The starting design is an antibody Fv modeled against a carrier domain-containing protein from Pseudomonas. It sits across a patch of helices and connecting loops, mainly through the three binding loops (CDRs) of its heavy chain (HC), with a small contribution from its light chain (LC). Read every effect on binding as a prediction, since structures and outcomes alike are computed rather than measured.

Target sequence: MSNTDRLIKVFSTTVGRELNREELTGGNLISSLGLNSIDALQLLIQVETEFGFNIEDEELSIDLVDSLERLETFVAGKQPVRTA

Starting design: VH: QVQLVQSGAEVKKPGASVKVSCKAFGKSFTLHLIHWVRQAPGQGLEWVGWILPFDGMTNYAQKFQGRVTMTRDTSISTAYMELSRLRSDDTAVYYCARLRLGREFKAIWGQGTMVTVSS VL: DIQMTQSPSSVSASVGDRVTIACRASESIGNSLNWYQQRPGKAPQLLIYAASNLQSGVPSRFSGSGSGTDFTLTINSLQPEDFATYYCQQSDILTSTFGGGTKLEIK

Predicted complex (target, then binder):
């Protein structure tokens, strides 16, 4: 299961309905998904849980959840390189 | 290193209000919940509520609804808790704390503020 | 609000004893349960987070277990510095609730 698929699941869980990739394309996800500040923080906590890493205080930003692409990049940077 | 420093002790009469401040020093203020917890003399810890300084969102324990107001001033990294219509059983040490869900090992507590309500 | 019921309210024990403190939540909280130690006149200090994880610097004689509604703090081989009051805390982004506390006194 790709990082993107796992992230779509995290967003869907936080929003309370199934989301497709098209709904998560582009920026301004907080606004377009109707999220408040607490929802955004909860989403970041669920990302930590799903991927098994810690978001440091310096890295904690509402902007991370505002773009699927930014969050994908962040998650990839936290994971060890996978061997094939 | 993050540190929380609270305002000094207060003595109030019944019916008055008190406003306790909690100033954060160090990194990042706006994206961590600031909780308020009180402890009456010889009693246990009682959660009062939290504020998210980013946008001022609050959640209060049901017992305090209608009497507590939590605010902040992000320009000076300070959170406030105001308790109105004070009565003698509001006498307690009031703590502010940064308590993060899933990251409780980074919990940071202020030194406490004694509020005494007496006639 | 979730209610946290802590028992016993006090324990008398001797240095070297094993002590067990219980905490029960009114509804399932998963593993979102912390244990705090508080000495008189001091702010509470975190011992255990997420039910079973020791905070950095906490001696291994402390352990936590449980999930859902029933949780336990165990102190093996009590030391003089362990005589204090212990609180469980349910911690959720929406609410946070403490148990009533357990005072651990020297026998």
């Amino acid at each position: 299961m790709s990082n993107t698929d796992r992230l779509i699941k995290v967003f869907s869980t936080t929003v309370g309905r199934e989301l497709n990739r098209e709904e998560l394309t582009g920026g301004n996800l907080i606004s377009s998904l109707g999220l408040n500040s607490i929802d955004a923080l909860q989403l970041l906590i669920q990302v930590e849980t799903e991927f098994g890493f810690n978001i440091e205080d310096e890295e904690l930003s509402i902007d991370l959840v505002d773009s699927l692409e930014r969050l994908e990049t962040f998650v990839a940077g936290k994971q060890p390189v996978r061997t094939a | 290193q993050v540190q929380l420093v609270q305002s000094g002790a207060e003595v109030k009469k019944p019916g008055a209000s008190v406003k306790v401040s909690c100033k954060a020093f160090g990194k990042s203020f706006t994206l961590h919940l600031i909780h308020w917890v009180r402890q009456a003399p010889g009693q246990g810890l009682e959660w009062v509520g939290w504020i998210l300084p980013f946008d001022g969102m609050t959640n209060y324990a049901q017992k305090f609804q209608g009497r507590v107001t939590m605010t902040r001033d992000t320009s000076i990294s300070t959170a406030y808790m105001e308790l109105s219509r004070l009565r003698s059983d509001d006498t307690a040490v009031y703590y502010c704390a940064r308590l993060r869900l899933g990251r409780e090992f980074k919990a940071i507590w202020g030194q406490g503020t004694m509020v005494t309500v007496s006639s | 609000d979730i209610q946290m019921t802590q028992s016993p309210s006090s324990v008398s024990a001797s240095v070297g004893d094993r002590v067990t403190i219980a905490c029960r939540a009114s509804e399932s909280i998963g593993n979102s349960l912390n244990w705090y130690q508080q000495r008189p006149g001091k702010a509470p200090q975190l011992l255990i987070y997420a039910a079973s994880n020791l905070q950095s610097g906490v001696p291994s004689r402390f352990s936590g277990s449980g999930s859902g509604t029933d949780f336990t703090l165990t102190i093996n081989s009590l030391q003089p510095e362990d005589f204090a009051t212990y609180y469980c805390q349910q911690s959720d982004i929406l609410t946070s609730t403490f148990g009533g506390g357990t005072k651990l006194e020297i026998k």

Binder residues are marked HC or LC and numbered sequentially along each chain, without an antibody numbering scheme. On one side of the site, HC Trp50, Leu52 and Met57 gather around target Ile38, HC Asp55 hydrogen bonds to target Ser37, and LC Ile93 lies against target Leu41 and Gln42. On the other, HC Arg98 and Lys106 pair with target Asp57, while HC Arg100 and Arg103 pair with target Glu48. HC Leu31, His32 and Phe54 cover the target stretch from Asp57 to Ile62.

The first mutant changes HC leucine 31 to glutamine and is predicted to enhance affinity over the starting design. The leucine rests against target Leu60, Ser61 and Ile62. Glutamine stays against Leu60 and Ser61 and hydrogen bonds to the backbone of Ile62, which suggests that this spot suits a side chain with a polar tip. Elsewhere, HC Arg100 gains contact with target Leu60, and HC His32 loses its hydrogen bond to target Asp57. The mutation is carried forward.

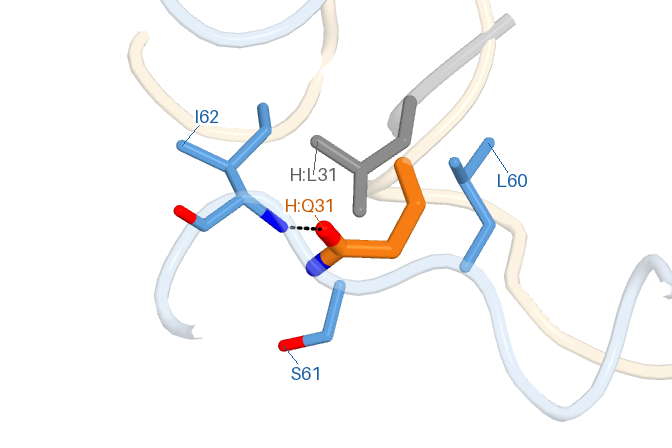
HC leucine 31 to glutamine, with the old side chain in gray, the new one in orange, and target Leu60, Ser61 and Ile62 in blue. In every panel, a dashed line is a polar contact in that particular model; a bond that most other predictions lack is treated as absent in the text.

Changing HC arginine 100 to lysine probably improves binding further, according to the models. Lysine keeps the salt bridge to target Glu48 and the hydrogen bond to the backbone of target Ile55, but leaves target Leu60. Meanwhile HC Arg103 settles against target Glu48 and Gly52 and gains a backbone hydrogen bond to Glu48. The smaller charged group may help by letting this neighbor fit more closely. The lysine is kept.

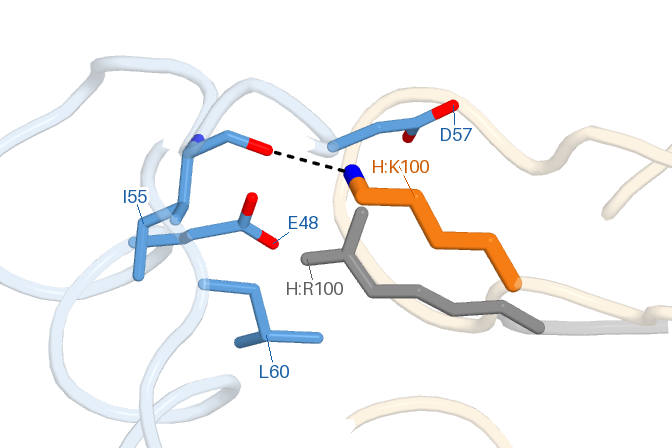
HC arginine 100 to lysine, with target Glu48, Ile55, Asp57 and Leu60.

The mutant combining HC histidine 32 to phenylalanine with HC phenylalanine 54 to asparagine is predicted to engage the target far less strongly than the best design so far. HC His32 lies against target Asp57 and Leu60, whereas its replacement only grazes Leu60. HC Asn54 retains contact with target Ile62 but loses Asp63, and the salt bridge from HC Lys106 to target Asp57 disappears. A looser fit around Asp57 is a plausible cause, though the two mutations cannot be separated here. Neither is kept.

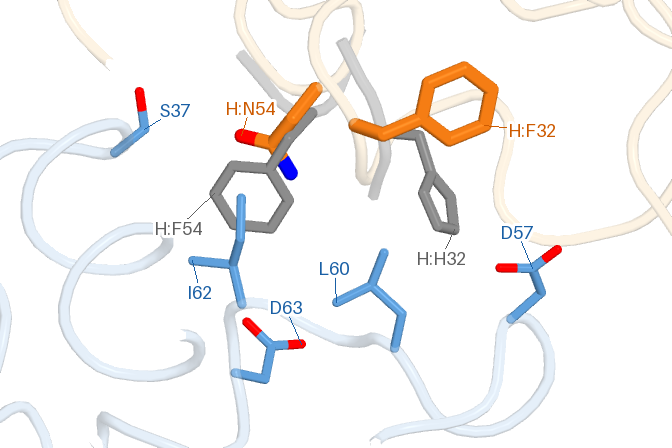
HC histidine 32 to phenylalanine and phenylalanine 54 to asparagine, with target Ser37, Asp57, Leu60, Ile62 and Asp63.

The HC glutamate 104 to lysine mutant, set against the best design so far, is expected to be a roughly equivalent binder. The glutamate touches target Asn54 and hydrogen bonds to it, while lysine keeps only the touch. HC Arg103 also loses its hydrogen bond to that asparagine, and HC Lys100 gains contact with target Asp57. These shifts may be minor or may offset each other. The glutamate stays.

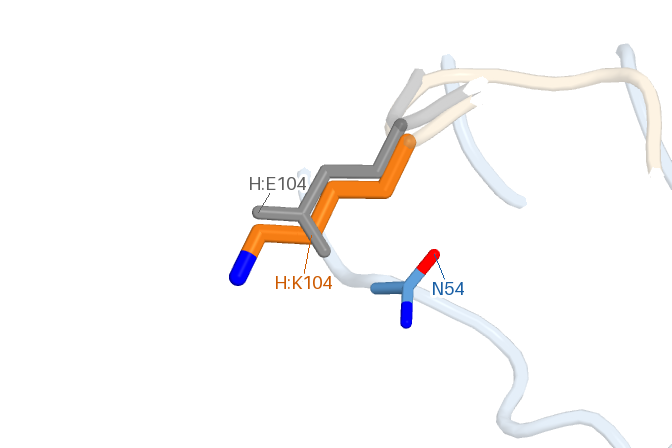
HC glutamate 104 to lysine, beside target Asn54.

Mutating HC glutamine 31 to serine together with HC aspartate 55 to isoleucine is computed to be a strongly affinity-reducing change. The mutant cannot be placed reliably on the target, so its contacts are unknown. Serine may be too short to reach the backbone of target Ile62 as glutamine does, and an isoleucine side chain cannot replace the aspartate's hydrogen bond to target Ser37. Either loss could matter, and both mutations are dropped.

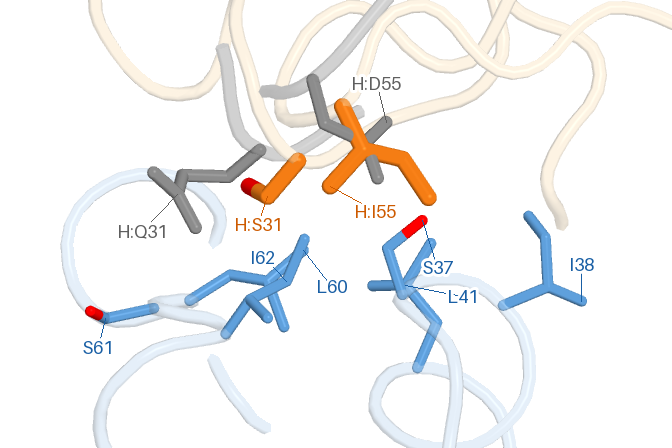
HC glutamine 31 to serine and aspartate 55 to isoleucine, laid onto the earlier design's pose, with target Ser37, Ile38, Leu41, Leu60, Ser61 and Ile62.

After HC glutamine 31 to tyrosine and HC histidine 32 to asparagine, the complex is predicted to be less stable. Tyrosine covers target Leu60, Ser61 and Ile62 without the backbone hydrogen bond, and asparagine only skims target Asp57 and Leu60. Target Asp57 also loses its salt bridge with HC Lys106 and the hydrogen bond from HC Ser28 to its backbone. The ring's contacts apparently do not make up for these polar losses. The pair is set aside.

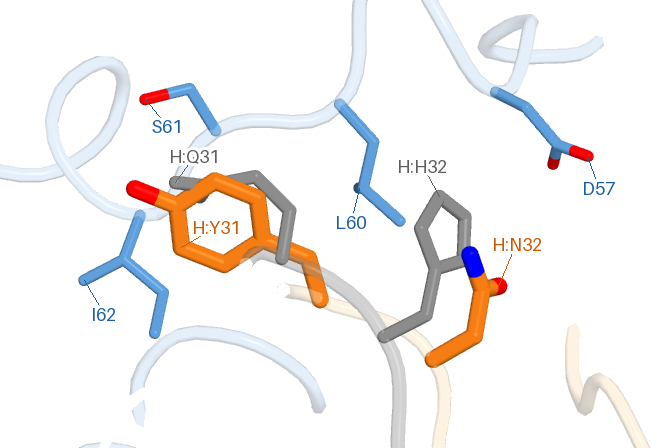
HC glutamine 31 to tyrosine and histidine 32 to asparagine, with target Asp57, Leu60, Ser61 and Ile62.

HC leucine 33 to glutamine with HC leucine 101 to tyrosine, compared with the best design so far, is predicted to enhance affinity. HC Leu33 hardly reaches target Ile38, whereas the longer glutamine rests against it. HC Leu101 has only glancing contact with target Ile45 and Glu48 at this stage, and tyrosine likewise just brushes Ile45. HC Lys100 gains contact with target Asp57. A closer fit at Ile38 and Asp57 could explain the gain, but neither mutation can be credited alone. Both are carried forward.

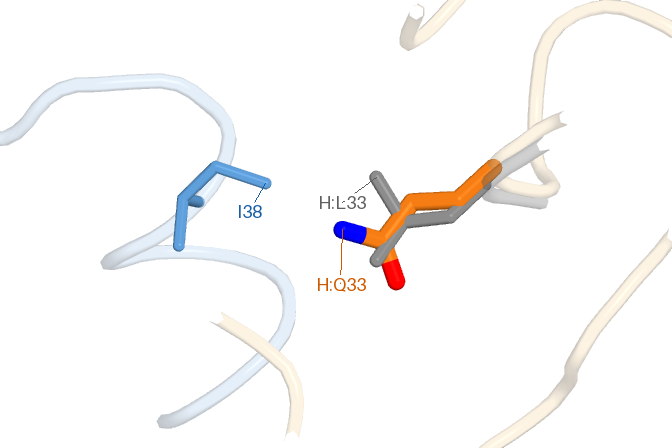
HC leucine 33 to glutamine, beside target Ile38.

LC isoleucine 93 to glutamine probably impairs binding, and the predicted loss is large. The isoleucine nestles against target Ile38, Leu41 and Gln42. Glutamine touches Gln42 and Ile45 instead, leaving a nonpolar patch that seems to need a hydrophobic partner. Farther away, HC Lys100 loses its contact with target Asp57, including a salt bridge it has by now formed there, and HC Arg103 loses its hydrogen bond to target Asn54. The isoleucine stays.

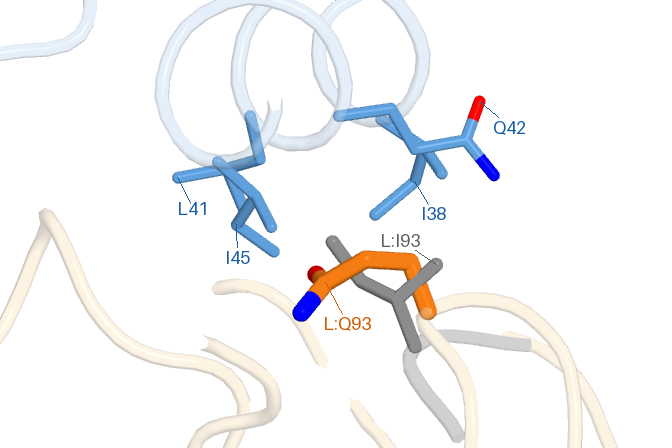
LC isoleucine 93 to glutamine, with target Ile38, Leu41, Gln42 and Ile45.

The HC glutamine 31 to phenylalanine mutant is modeled as engaging the target less strongly than the best design so far. The ring keeps contact with target Leu60 and Ser61 but cannot hydrogen bond to the Ile62 backbone, a likely reason for the decline. Other contacts shift both ways: HC Tyr101 closes on target Ile45, for example, while HC Leu52 and Phe54 lose target Ile62 and Asp63, respectively. The mutation is dropped.

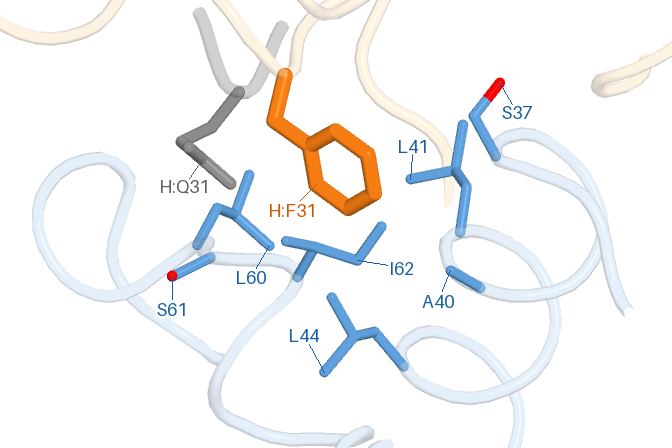
HC glutamine 31 to phenylalanine, with target residues including Leu41, Leu60, Ser61 and Ile62.

The HC glutamine 31 to leucine mutant, which restores the starting residue, is predicted to be a weaker binder than the best design so far. Leucine reaches target Leu41 as well as Leu60, Ser61 and Ile62, and HC His32 regains its hydrogen bond to target Asp57. However, the losses include the bond to the Ile62 backbone and that from HC Ser28 to the Asp57 backbone. As in the first mutant, broader nonpolar contact appears to be worth less than the amide's hydrogen bond. The glutamine stays.

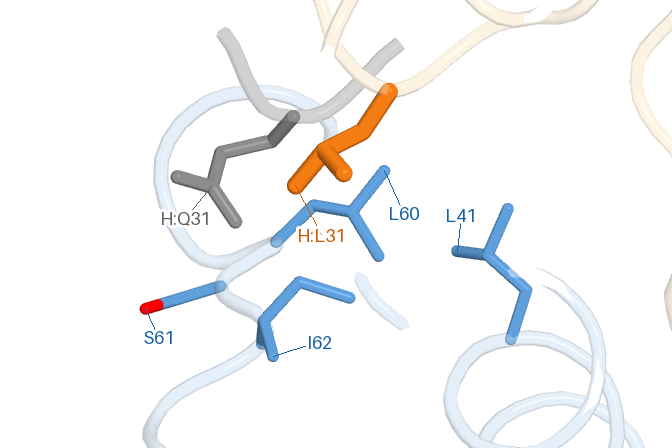
HC glutamine 31 to leucine, with target Leu41, Leu60, Ser61 and Ile62.

In the modeled complex, HC phenylalanine 54 to valine is a roughly affinity-neutral change. Valine still meets target Ile62 but no longer reaches Asp63. HC Leu52 also loses contact with target Ile62, and HC Lys106 loses a salt bridge to target Glu56. These contacts seem dispensable here, with a small hydrophobic side chain serving about as well as the ring. The phenylalanine is retained.

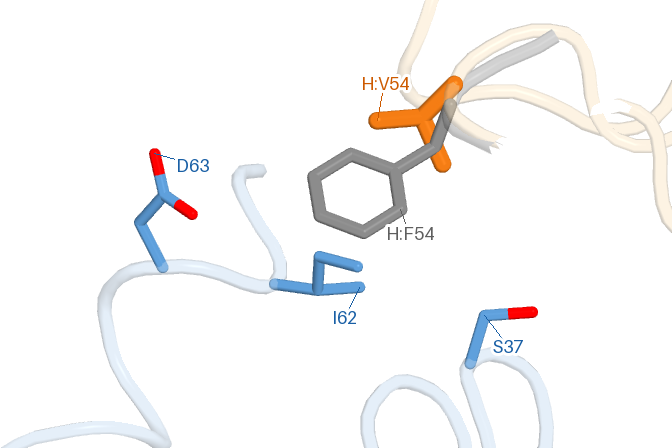
HC phenylalanine 54 to valine, with target Ser37, Ile62 and Asp63.

Following HC glycine 102 to leucine, the complex is expected to be less stable. Glycine scarcely meets target Ile45 and Glu48, and leucine makes fuller contact with both. Yet HC Lys100 loses a contact with target Asp57, HC Arg103 its hydrogen bond to the target Gly52 backbone, and HC Lys106 its salt bridge to target Glu56. The added bulk may displace the rest of the loop. The mutation is not kept.

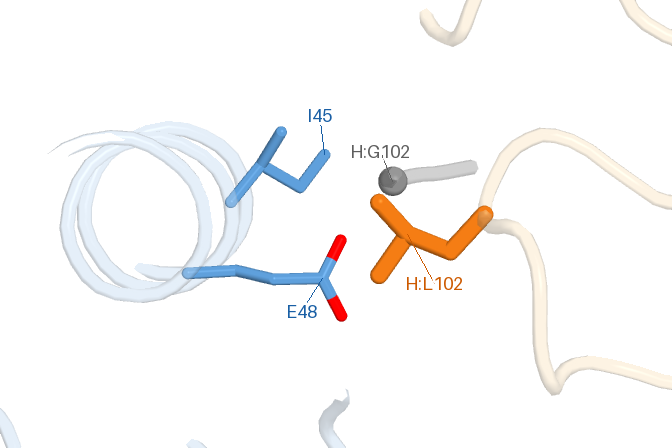
HC glycine 102 to leucine, with target Ile45 and Glu48.

HC glutamine 31 to tyrosine with HC glutamate 104 to lysine is predicted to reduce affinity sharply relative to the best design so far. Tyrosine again covers target Leu60, Ser61 and Ile62 without the backbone bond, and HC His32, Leu52 and Phe54 lose target Leu60, Ile62 and Asp63, respectively. The lysine trades the glutamate's hydrogen bond to target Asn54 for contact with target Ile45, a salt bridge to Glu48 and a bond to the Ile55 backbone. Those look favorable, so the contacts only partly explain the size of the drop. Neither mutation is kept.

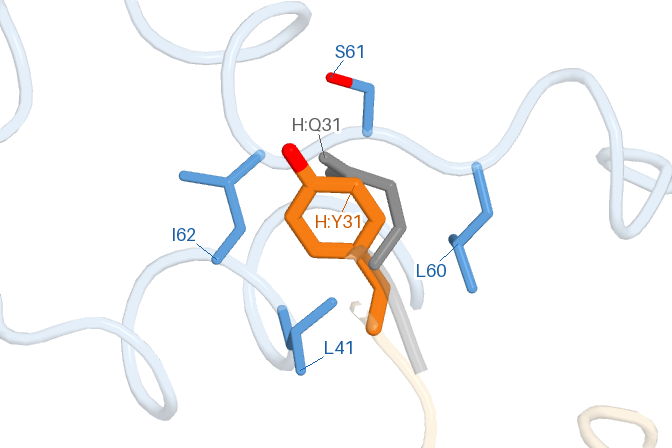
HC glutamine 31 to tyrosine, with target Leu41, Leu60, Ser61 and Ile62.

HC glycine 102 to proline probably impairs binding severely, judging by the prediction. Where glycine lightly brushes target Ile45 and Glu48, proline sits against Glu48, and HC Arg103 loses its hydrogen bond to target Asn54. Such small changes do not account for so large an effect. Together with the leucine mutant, this suggests that the loop relies on glycine's small size or backbone freedom. The glycine stays.

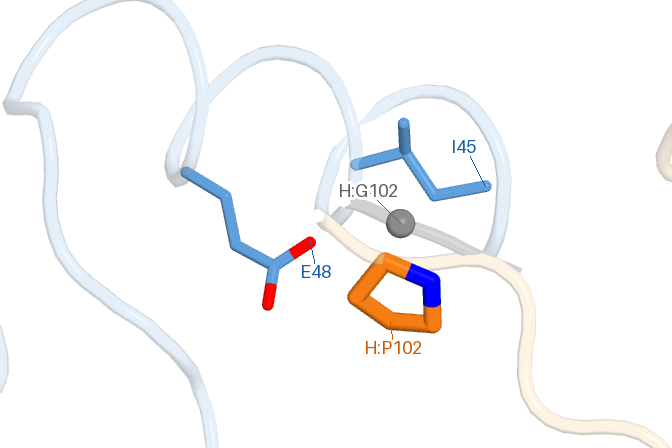
HC glycine 102 to proline, with target Ile45 and Glu48.

The HC serine 28 to glycine mutant is computed to engage the target about as strongly as the best design so far. Serine hydrogen bonds to the backbone of target Asp57, whereas glycine makes no lasting contact with the target. That bond seems to add little, perhaps because water can replace it. The serine is retained.

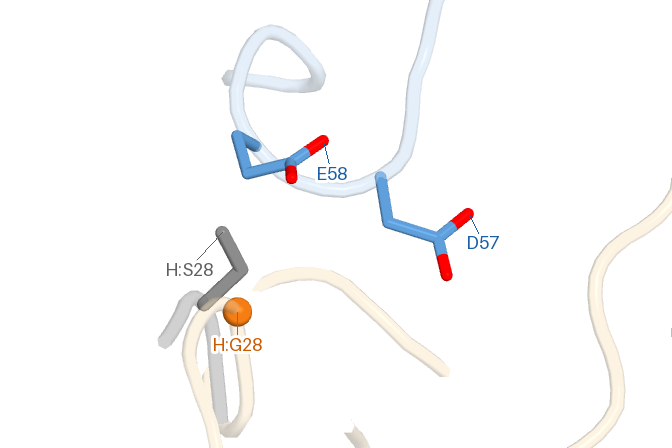
HC serine 28 to glycine, with target Asp57 and Glu58.

The mutant pairing HC histidine 32 to asparagine with HC tyrosine 101 to leucine is predicted to be a weaker binder than the best design so far. Leucine meets target Ile45 more fully than tyrosine does, but asparagine loses target Asp57 and keeps only a faint touch on Leu60. The salt bridge from HC Lys106 to target Asp57 breaks, as in every mutant that replaces HC His32. This points to a supporting role for the histidine, although it is never mutated alone. Both mutations are dropped.

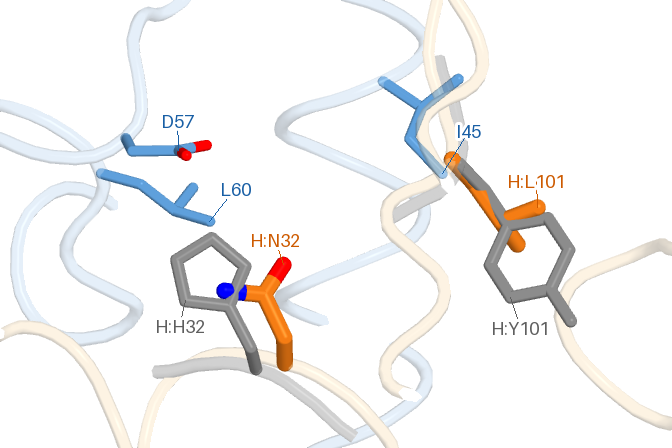
HC histidine 32 to asparagine and tyrosine 101 to leucine, with target Ile45, Asp57 and Leu60.

The best design overall carries four HC mutations: leucine 31 to glutamine, leucine 33 to glutamine, arginine 100 to lysine and leucine 101 to tyrosine. It is predicted to bind far better than the starting design, and its interface is modeled with confidence.

Final design: VH: QVQLVQSGAEVKKPGASVKVSCKAFGKSFTQHQIHWVRQAPGQGLEWVGWILPFDGMTNYAQKFQGRVTMTRDTSISTAYMELSRLRSDDTAVYYCARLKYGREFKAIWGQGTMVTVSS VL: DIQMTQSPSSVSASVGDRVTIACRASESIGNSLNWYQQRPGKAPQLLIYAASNLQSGVPSRFSGSGSGTDFTLTINSLQPEDFATYYCQQSDILTSTFGGGTKLEIK

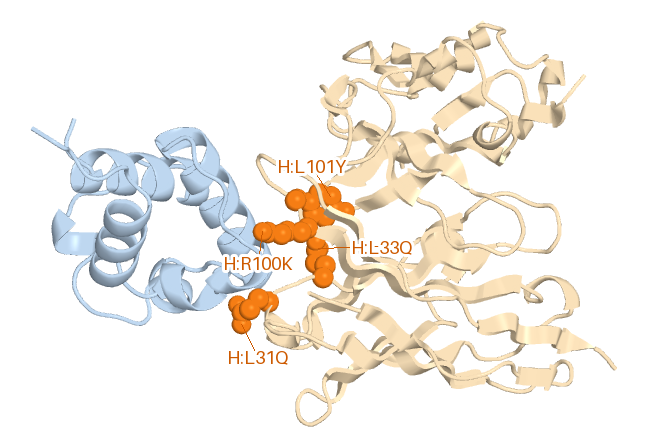
The whole final complex, with the target in pale blue, the binder in pale orange, and the side chains that differ from the start as orange spheres.

Against this target, the predictions favor a binder that combines backbone hydrogen bonds, hydrophobic cover and positive charge. Glutamine is preferred at HC 31, where it reaches the backbone of target Ile62. The nonpolar patch at target Ile38 and Leu41 favors hydrophobic LC Ile93, alongside HC Trp50 and Leu52. The acidic region around target Asp57 is met by HC Arg98, Lys100 and Lys106, with lysine preferred to arginine at HC 100 and HC His32 close by, while HC Arg103 holds the target stretch from Glu48 to Asn54. HC Gln33 and Tyr101 are favored as a pair.

The predictions tolerate glycine at HC 28, valine at HC 54 and lysine at HC 104 as single mutations, without a gain. They argue against leucine or aromatic rings at HC 31, glutamine at LC 93, and bulk or rigidity in place of HC Gly102, even where the new side chain adds contact. Replacing HC His32 or HC Asp55, the partner of target Ser37, also looks unfavorable, though that evidence comes only from paired mutations.